Student: How does a nanobody grip a site where greasy helix side chains, which favor burial, lie beside charged loops, which favor water? The target is a bacterial bifunctional adenosylcobalamin biosynthesis protein.

Target sequence: MTATLVLGGARSGKTGHALELARASGLTKFMIVTAPALDRSMASRIARHRAERENDTWTVFEEETDIARLLRRIARPDRVVVIDCLTLWLSNLFFQDRDLSHEAEQLAAALAEAEGQIVAISNEIGLGVSPPTQLGNDFRDAQGLINQRIARACTQVVFVAAGLPLKLK

Starting nanobody: QVQLVESGGGLVQAGGSLRLSCAASGFTVGEAIMAWYRQAPGKEREWVAAIAIAGGLTKYADSVKGRFTISRDNAKNTVYLQMNSLKPEDTAVYYCYVLWDADYWGQGTQVTVSA

The predicted pose of the binder on its target:
Amino acid sequence: MTATLVLGGARSGKTGHALELARASGLTKFMIVTAPALDRSMASRIARHRAERENDTWTVFEEETDIARLLRRIARPDRVVVIDCLTLWLSNLFFQDRDLSHEAEQLAAALAEAEGQIVAISNEIGLGVSPPTQLGNDFRDAQGLINQRIARACTQVVFVAAGLPLKLK
Amino acid sequence: QVQLVESGGGLVQAGGSLRLSCAASGFTVGEAIMAWYRQAPGKEREWVAAIAIAGGLTKYADSVKGRFTISRDNAKNTVYLQMNSLKPEDTAVYYCYVLWDADYWGQGTQVTVSA
């Protein structure tokens, strides 16, 4: 089992790198899309368009919140599962007042148990000075917590900047 | 560069309605948490409403629940605050806020609610 966390800022190229890792695996490709229902058709169109352009075949699951449960059901030794993305997942949980620390632990456990290959995409948004607002601080702290917890469960961690990957672990 | 430009403020009678707009540039509003804050004279700036990075999940301060609605139009890259059943206590400067790669504020728009 290989689990990779791909981190980067907005428009860093992190999604493209995650898709390259999935293609390089040679495994049957699955994607978990965490975009909420209002934006789900756009997210699905974007994923399908990329697959068609690259002659890839993907099976796509849409799951806003229970990605740990879904991962346990679909991860197999002959599969690569891309989670696109943990930042949207976190936003979904945050606005539903879910216990974010508990959710991070459940996902970390699912990653540790999973067979096959997993590639999780997440934003790095906590590099600046702490925001002056409670909302901003709470979300950045949660993103940092999730990234740390998931990075510990992953076998590899890659930071993508300007389209260039940097291996952290 | 990130810029937020609020509009739609003004003078309105109690019980009336206003719709504030926050036109954004330098980022896509569907890729960031967006919020409205307000500051009344002599008071600290307070949170009013927030909308999730994507989709339509929202949160509101108790003082405005049921009266205010935050929304987003991704095609216009704009966030709105629909304010109904306005009270004199809603009088404040209203600020658009985004949490993206850093936090950013607009310049504010004045809302005055008269008795």

Tutor: It has to cover the greasy surface without stranding charges. Every structure and outcome here is a computed prediction, untested by experiment. Numbering is sequential along each chain, with no antibody scheme.

At the start, binder Ile33, Ala50, Ala52, Leu57 and Lys59 surround target Phe95, while the binder's CDR3 loop reaches target Ala10, Pro131, Thr133 and Phe139. Each round makes swaps in the binder and is compared with the baseline, the best design so far.

Student: What happens with I33M in CDR1, plus L99K and D103K in CDR3?

Tutor: They are predicted to impair binding, so the baseline stays. Met33 keeps target Phe95 but trades Phe139 for Phe94. Lys99 gives up leucine's packing on target Gly136, Phe139 and Arg140 for a hydrogen bond to the Arg140 backbone. Lys103 leaves target Pro131 and sits near that same arginine, plausibly repelling it. The pose shifts too, so no single swap can be blamed.

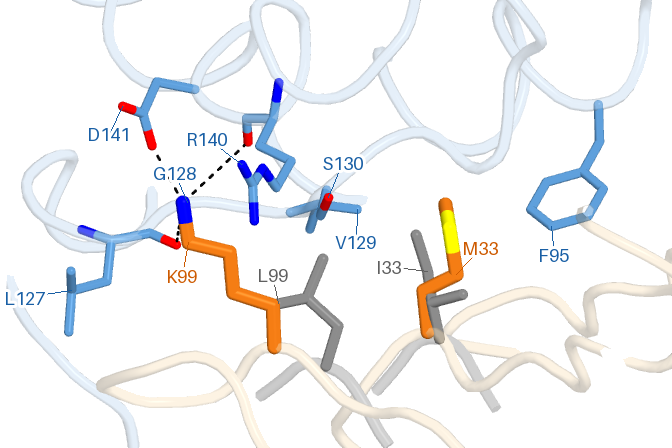
L99K and I33M near target Phe95 and Arg140, with old side chains gray, new ones orange and target residues blue. Only one of the repeated predictions is pictured each time, with dashes for its possible hydrogen bonds; the discussion ignores those that don't recur across predictions.

Student: What about I33V with K59V in CDR2?

Tutor: Predicted affinity is much lower, and no reliable pose emerges. Both original residues lie against target Phe95, and Lys59 forms a salt bridge with target Asp97. Valine is shorter than either and uncharged, so it may lose both packing and charge pairing.

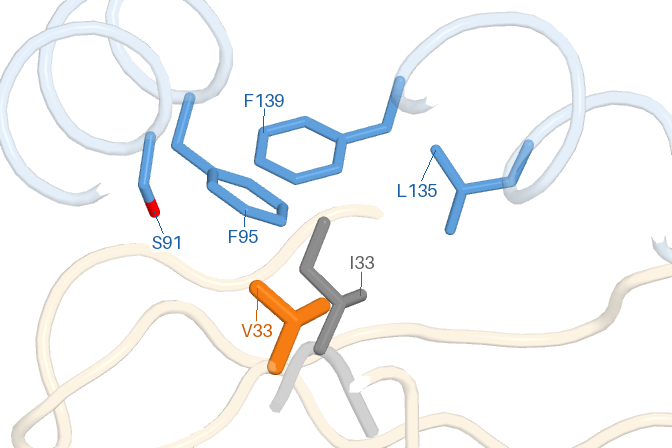
I33V beside target Ser91, Phe95, Leu135 and Phe139.

Student: And I53F with G55D, both in CDR2?

Tutor: The pair comes out far behind in the prediction, with the binder's placement uncertain. Ile53 rests on target Leu88 and Ser91, where a rigid ring may not fit. Gly55 makes a backbone hydrogen bond to target Asp39, so an aspartate there could bring negative charges together.

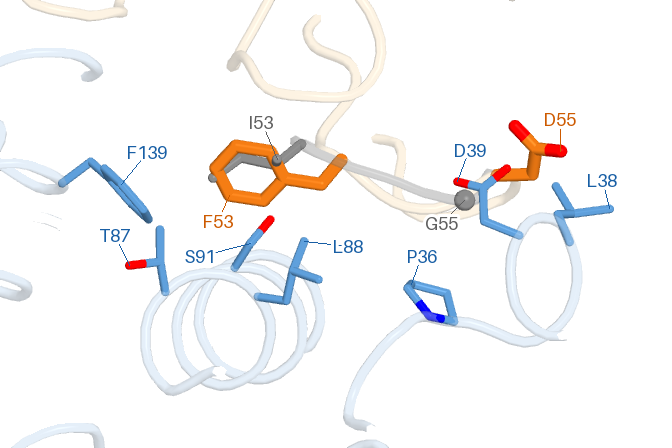
I53F and G55D, laid onto the earlier design's pose, near target Asp39, Leu88 and Ser91.

Student: How does I53M fare?

Tutor: It is predicted to improve binding and joins the baseline. Met53 keeps isoleucine's packing on target Leu88 and Ser91 and the backbone hydrogen bond to Ser91, while also reaching Thr87 and Phe139. A long, flexible, unbranched chain seems to fill this largely nonpolar recess better.

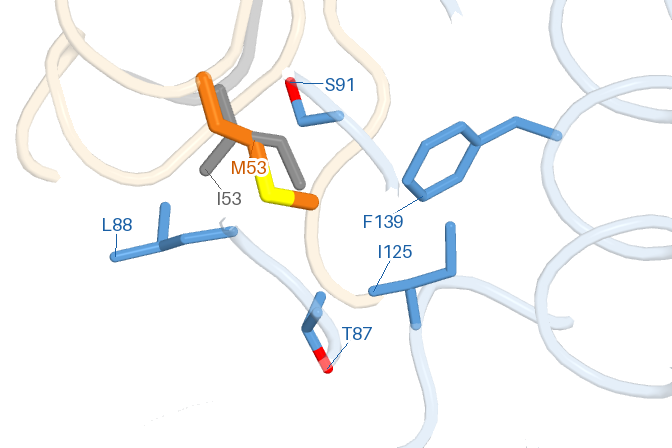
I53M among target Thr87, Leu88, Ser91 and Phe139.

Student: What does D103F do?

Tutor: It is expected to hurt and is dropped. In this baseline, Asp103 forms a salt bridge with target Arg140. Phenylalanine instead lies along the target loop from Val129 to Pro132, and binder Tyr97 loses target Leu135. The added packing apparently fails to repay those losses.

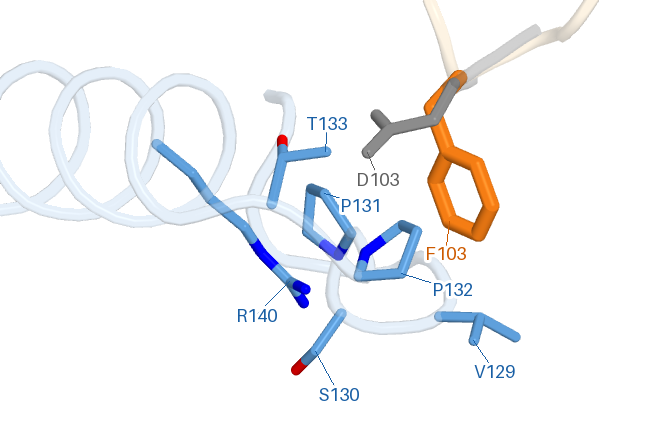
D103F beside target Val129 to Thr133 and Arg140.

Student: Suppose D103F comes with L57V in CDR2?

Tutor: Predicted affinity falls sharply, and the complex has no dependable pose. Besides removing the salt bridge, this shortens Leu57, which covers target Asn92, Phe95 and Gln96. Since D103F alone costs less, valine probably adds damage by falling short of that helix.

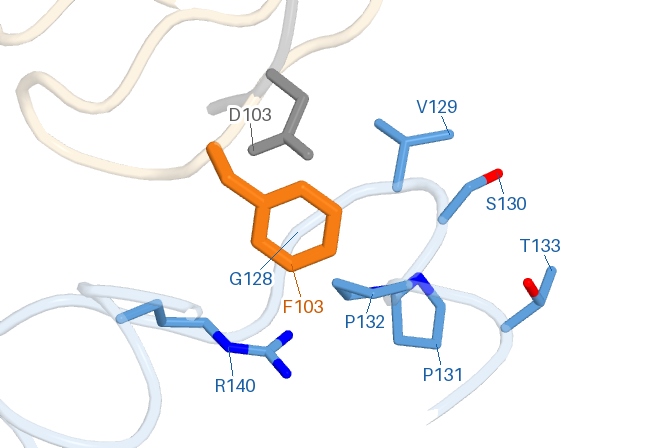
D103F near target Pro131, Pro132 and Arg140.

Student: What of A54G and L57Y in CDR2?

Tutor: They come out ahead in the prediction, and both enter the baseline. Tyr57 keeps leucine's contacts, adds target Pro36 and hydrogen-bonds to target Glu64, suiting a spot where greasy and polar surfaces meet. Gly54 only grazes target Pro36 and Asp39, where alanine packed, and Gly55 loses its bond to Asp39. Tyrosine looks the likelier contributor, but neither swap is tested alone.

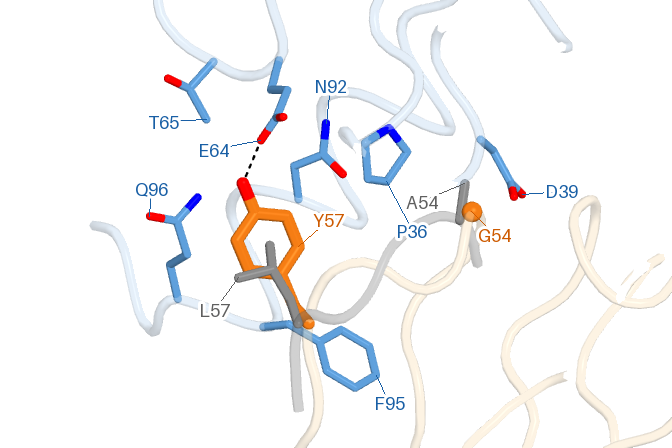
L57Y and A54G near target Pro36, Asp39, Glu64 and Phe95.

Student: How about G26K and G30V in CDR1, with Y97I in CDR3?

Tutor: Predicted affinity is about the same, so the baseline stands. Lys26 loses glycine's faint touch on target Arg11, and Val30 still only brushes target Asp39. Ile97 exchanges tyrosine's hydrogen bond to target Thr133, and its packing there and on Leu135, for Pro132. The pose shifts, bringing binder Tyr37, Arg45 and Trp47 against that loop while loosening Met53 and Tyr57. Gains and losses may cancel.

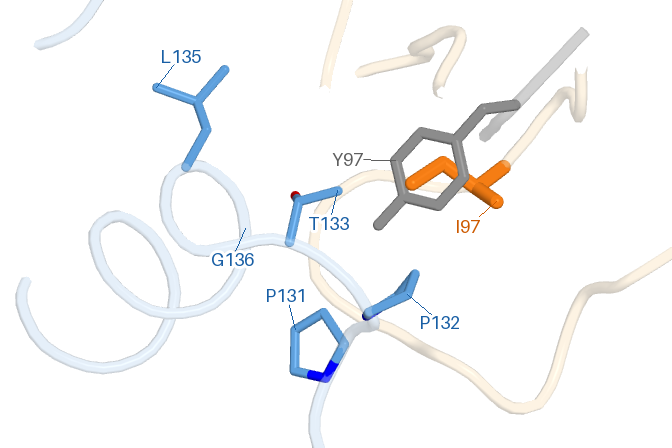
Y97I beside target Pro132, Thr133 and Leu135.

Student: What does G56T in CDR2 bring?

Tutor: The prediction puts it behind the baseline. Gly56 skims target Pro36, whereas threonine packs on target Leu38. That contact doesn't explain the loss, though the loop might prefer glycine's flexibility here.

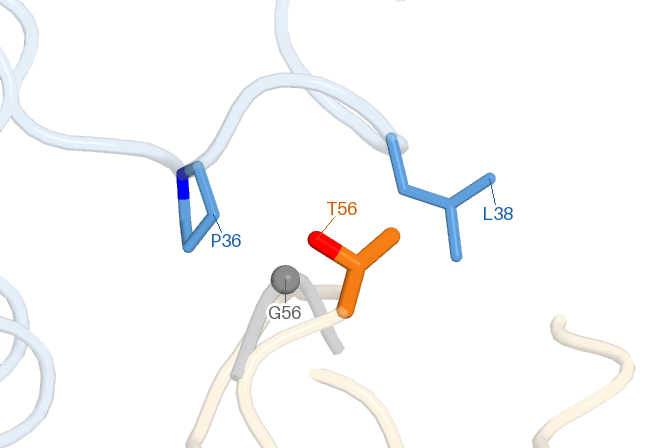
G56T beside target Pro36 and Leu38.

Student: And I33L together with A50F and A52M in CDR2?

Tutor: These are expected to hurt badly, leaving no trustworthy pose. All the original residues touch target Phe95, and Ile33 also meets Phe139. The small alanines probably leave room for the Phe95 ring, which larger side chains would crowd.

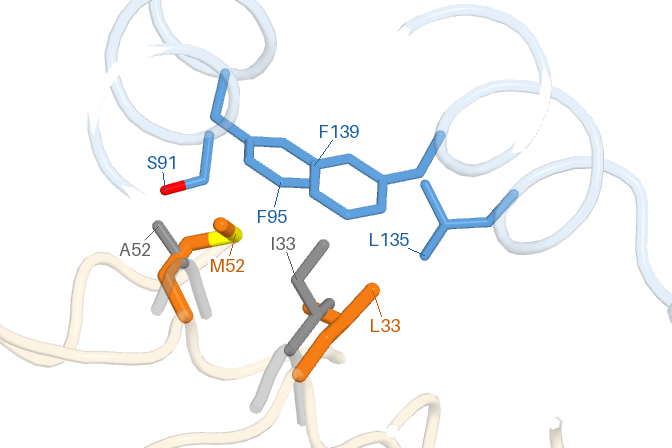
I33L and A52M near target Ser91, Phe95 and Phe139.

Student: What about M34N in CDR1, G56T, and D101F in CDR3?

Tutor: Predicted affinity is higher, and all three pass into the baseline. Asp101 has no steady partner, but Phe101 packs on target Gly9, Ala10, Asn123, Glu124 and Ile125. Thr56 now hydrogen-bonds to target Glu64, while Tyr57 loses that bond and its Pro36 contact. Binder Ile33 and Ala52 gain target Ser91, and position 34 makes no lasting contact either way. Since G56T alone is predicted to hurt, the ring's newly covered surface is a plausible cause, though nothing isolates it.

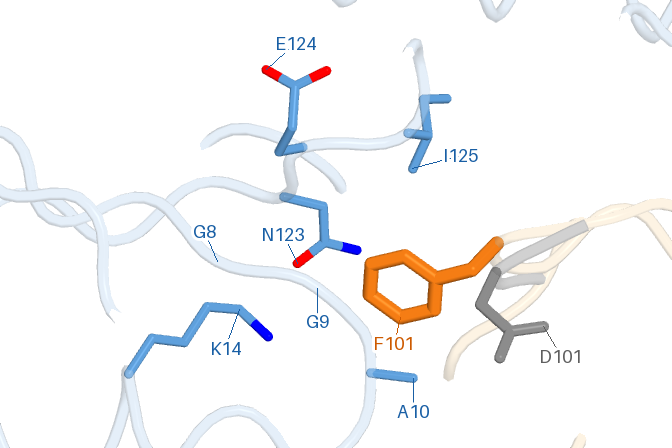
D101F among target Gly9, Ala10, Asn123, Glu124 and Ile125.

Student: How do E31W in CDR1, A50V, and W100F in CDR3 fare?

Tutor: They are predicted to impair binding severely, and the pose becomes uncertain. Glu31 hardly touches target Met42, Ala50 meets target Phe95, and Trp100 rests on target Ala10. Added bulk at 31 or 50, or a smaller ring at 100, could each be responsible.

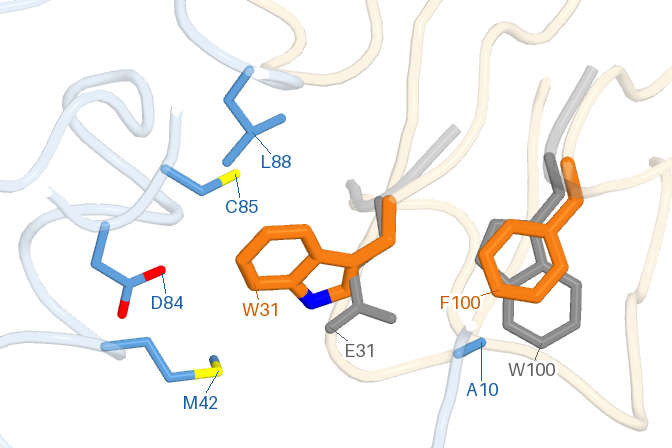
E31W and W100F near target Ala10, Met42 and Leu88.

Student: What happens with G54A and Y97R?

Tutor: They fall far behind in the prediction, without a credible pose. Gly54 lightly touches target Pro36, Asp39, Ser91 and Asn92, while Tyr97 packs on and hydrogen-bonds to target Thr133. Earlier baselines accommodate Ala54, so I suspect the arginine, whose charge may be costly to bury. Alanine could also fit less well in this altered loop.

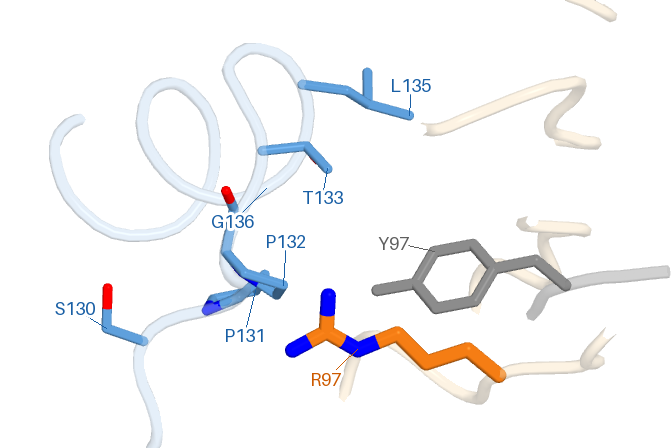
Y97R near target Pro131, Thr133 and Leu135.

Student: And D103I?

Tutor: Predicted affinity drops steeply. Asp103 packs on target Pro131 in this baseline, whereas isoleucine only grazes Pro131, Thr133 and Gly136. Binder Ile33 and Ala52 lose target Ser91, the Glu64 bond passes from Thr56 to Tyr57, and hydrogen bonds to the target backbone appear elsewhere. These changes don't fully explain so large a loss.

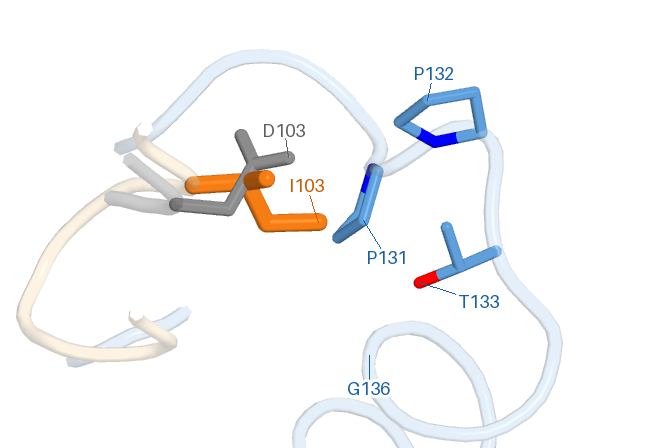
D103I beside target Pro131, Thr133 and Gly136.

Student: What about A50Y, M53D and Y97H?

Tutor: The set is expected to hurt greatly, and no convincing pose forms. Tyr50 may crowd target Phe95, and His97 may miss tyrosine's hold on target Thr133. Asp53 would put a charge where methionine nestles against target Leu88 and Phe139, likely shedding water with little compensation.

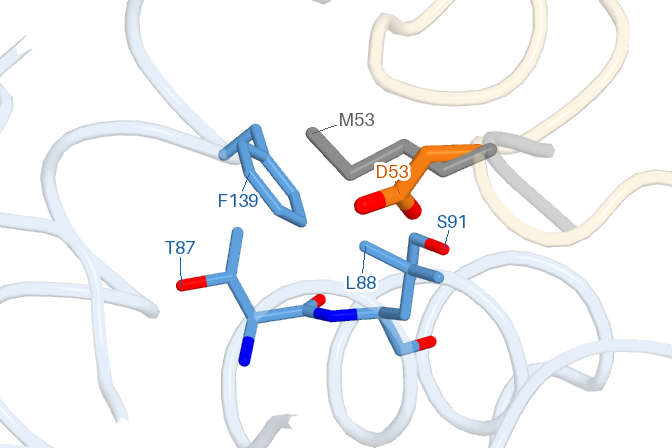
M53D, laid onto the earlier design's pose, among target Thr87, Leu88, Ser91 and Phe139.

Student: What does A50F do alone?

Tutor: It is predicted to impair binding heavily, with no reliable placement. Ala50 already touches target Phe95, so another ring probably has no room. This fits the large predicted losses whenever valine, phenylalanine or tyrosine occupies position 50, although it doesn't clear the accompanying swaps.

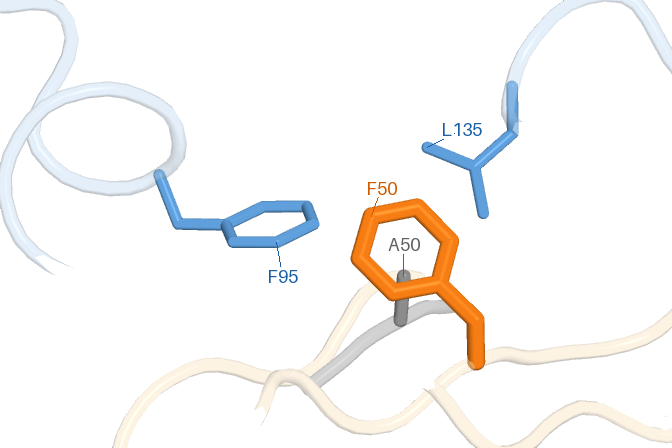
A50F beside target Phe95 and Leu135.

Student: And G26H, Y57I and D103L?

Tutor: They come out far behind in the prediction, their pose unresolved. Gly26 only brushes target Arg11, but Tyr57 covers target Asn92, Phe95 and Gln96, and Asp103 meets target Pro131. Isoleucine, like valine, branches near the backbone and may fit poorly at 57. Replacing Asp103 could also account for the loss.

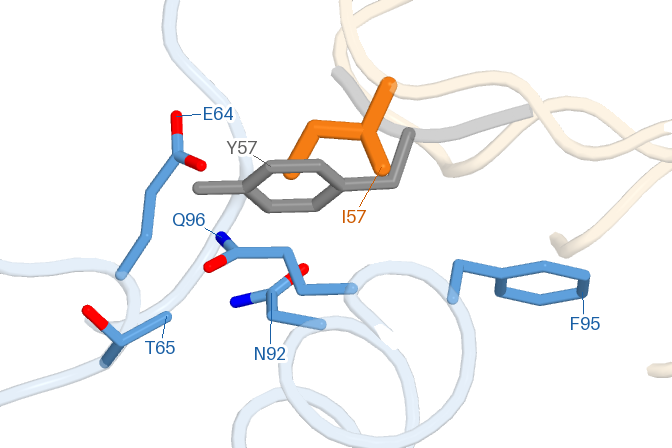
Y57I near target Glu64, Asn92, Phe95 and Gln96.

Student: Which design is best overall?

Tutor: The one carrying M34N, I53M, A54G, G56T, L57Y and D101F. Its predicted affinity is much higher than the start's, and its modelled interface is confident.

Final nanobody: QVQLVESGGGLVQAGGSLRLSCAASGFTVGEAINAWYRQAPGKEREWVAAIAMGGTYTKYADSVKGRFTISRDNAKNTVYLQMNSLKPEDTAVYYCYVLWFADYWGQGTQVTVSA

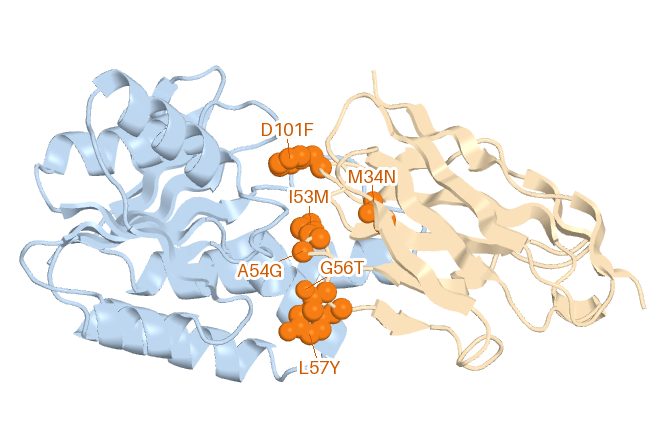
The final complex, with the target pale blue, the binder pale orange and side chains that differ from the start as orange spheres.

Student: So what does this target want from a binder?

Tutor: The predictions favor a snug collar around target Phe95, with isoleucine at binder position 33, small alanines at 50 and 52, tyrosine at 57, and Lys59 pairing with target Asp97. They favor flexible, nonpolar methionine at 53, reaching target Leu88 and Phe139.

In CDR3, the best model has Tyr97 on target Thr133, Leu99 on Phe139, aromatic Trp100 and Phe101 around Ala10, and Asp103 beside Pro131. At the polar edge, binder Thr56 bonds to target Glu64, and framework Arg72 and Asn74 engage target Asp39.

The clearest things to avoid are bulk at 50 and a greasy replacement for Asp103. Less certainly, since these swaps come in groups, the predictions disfavor a charge or ring at 53, valine or isoleucine at 57, and positive charge at 97, 99 or 103.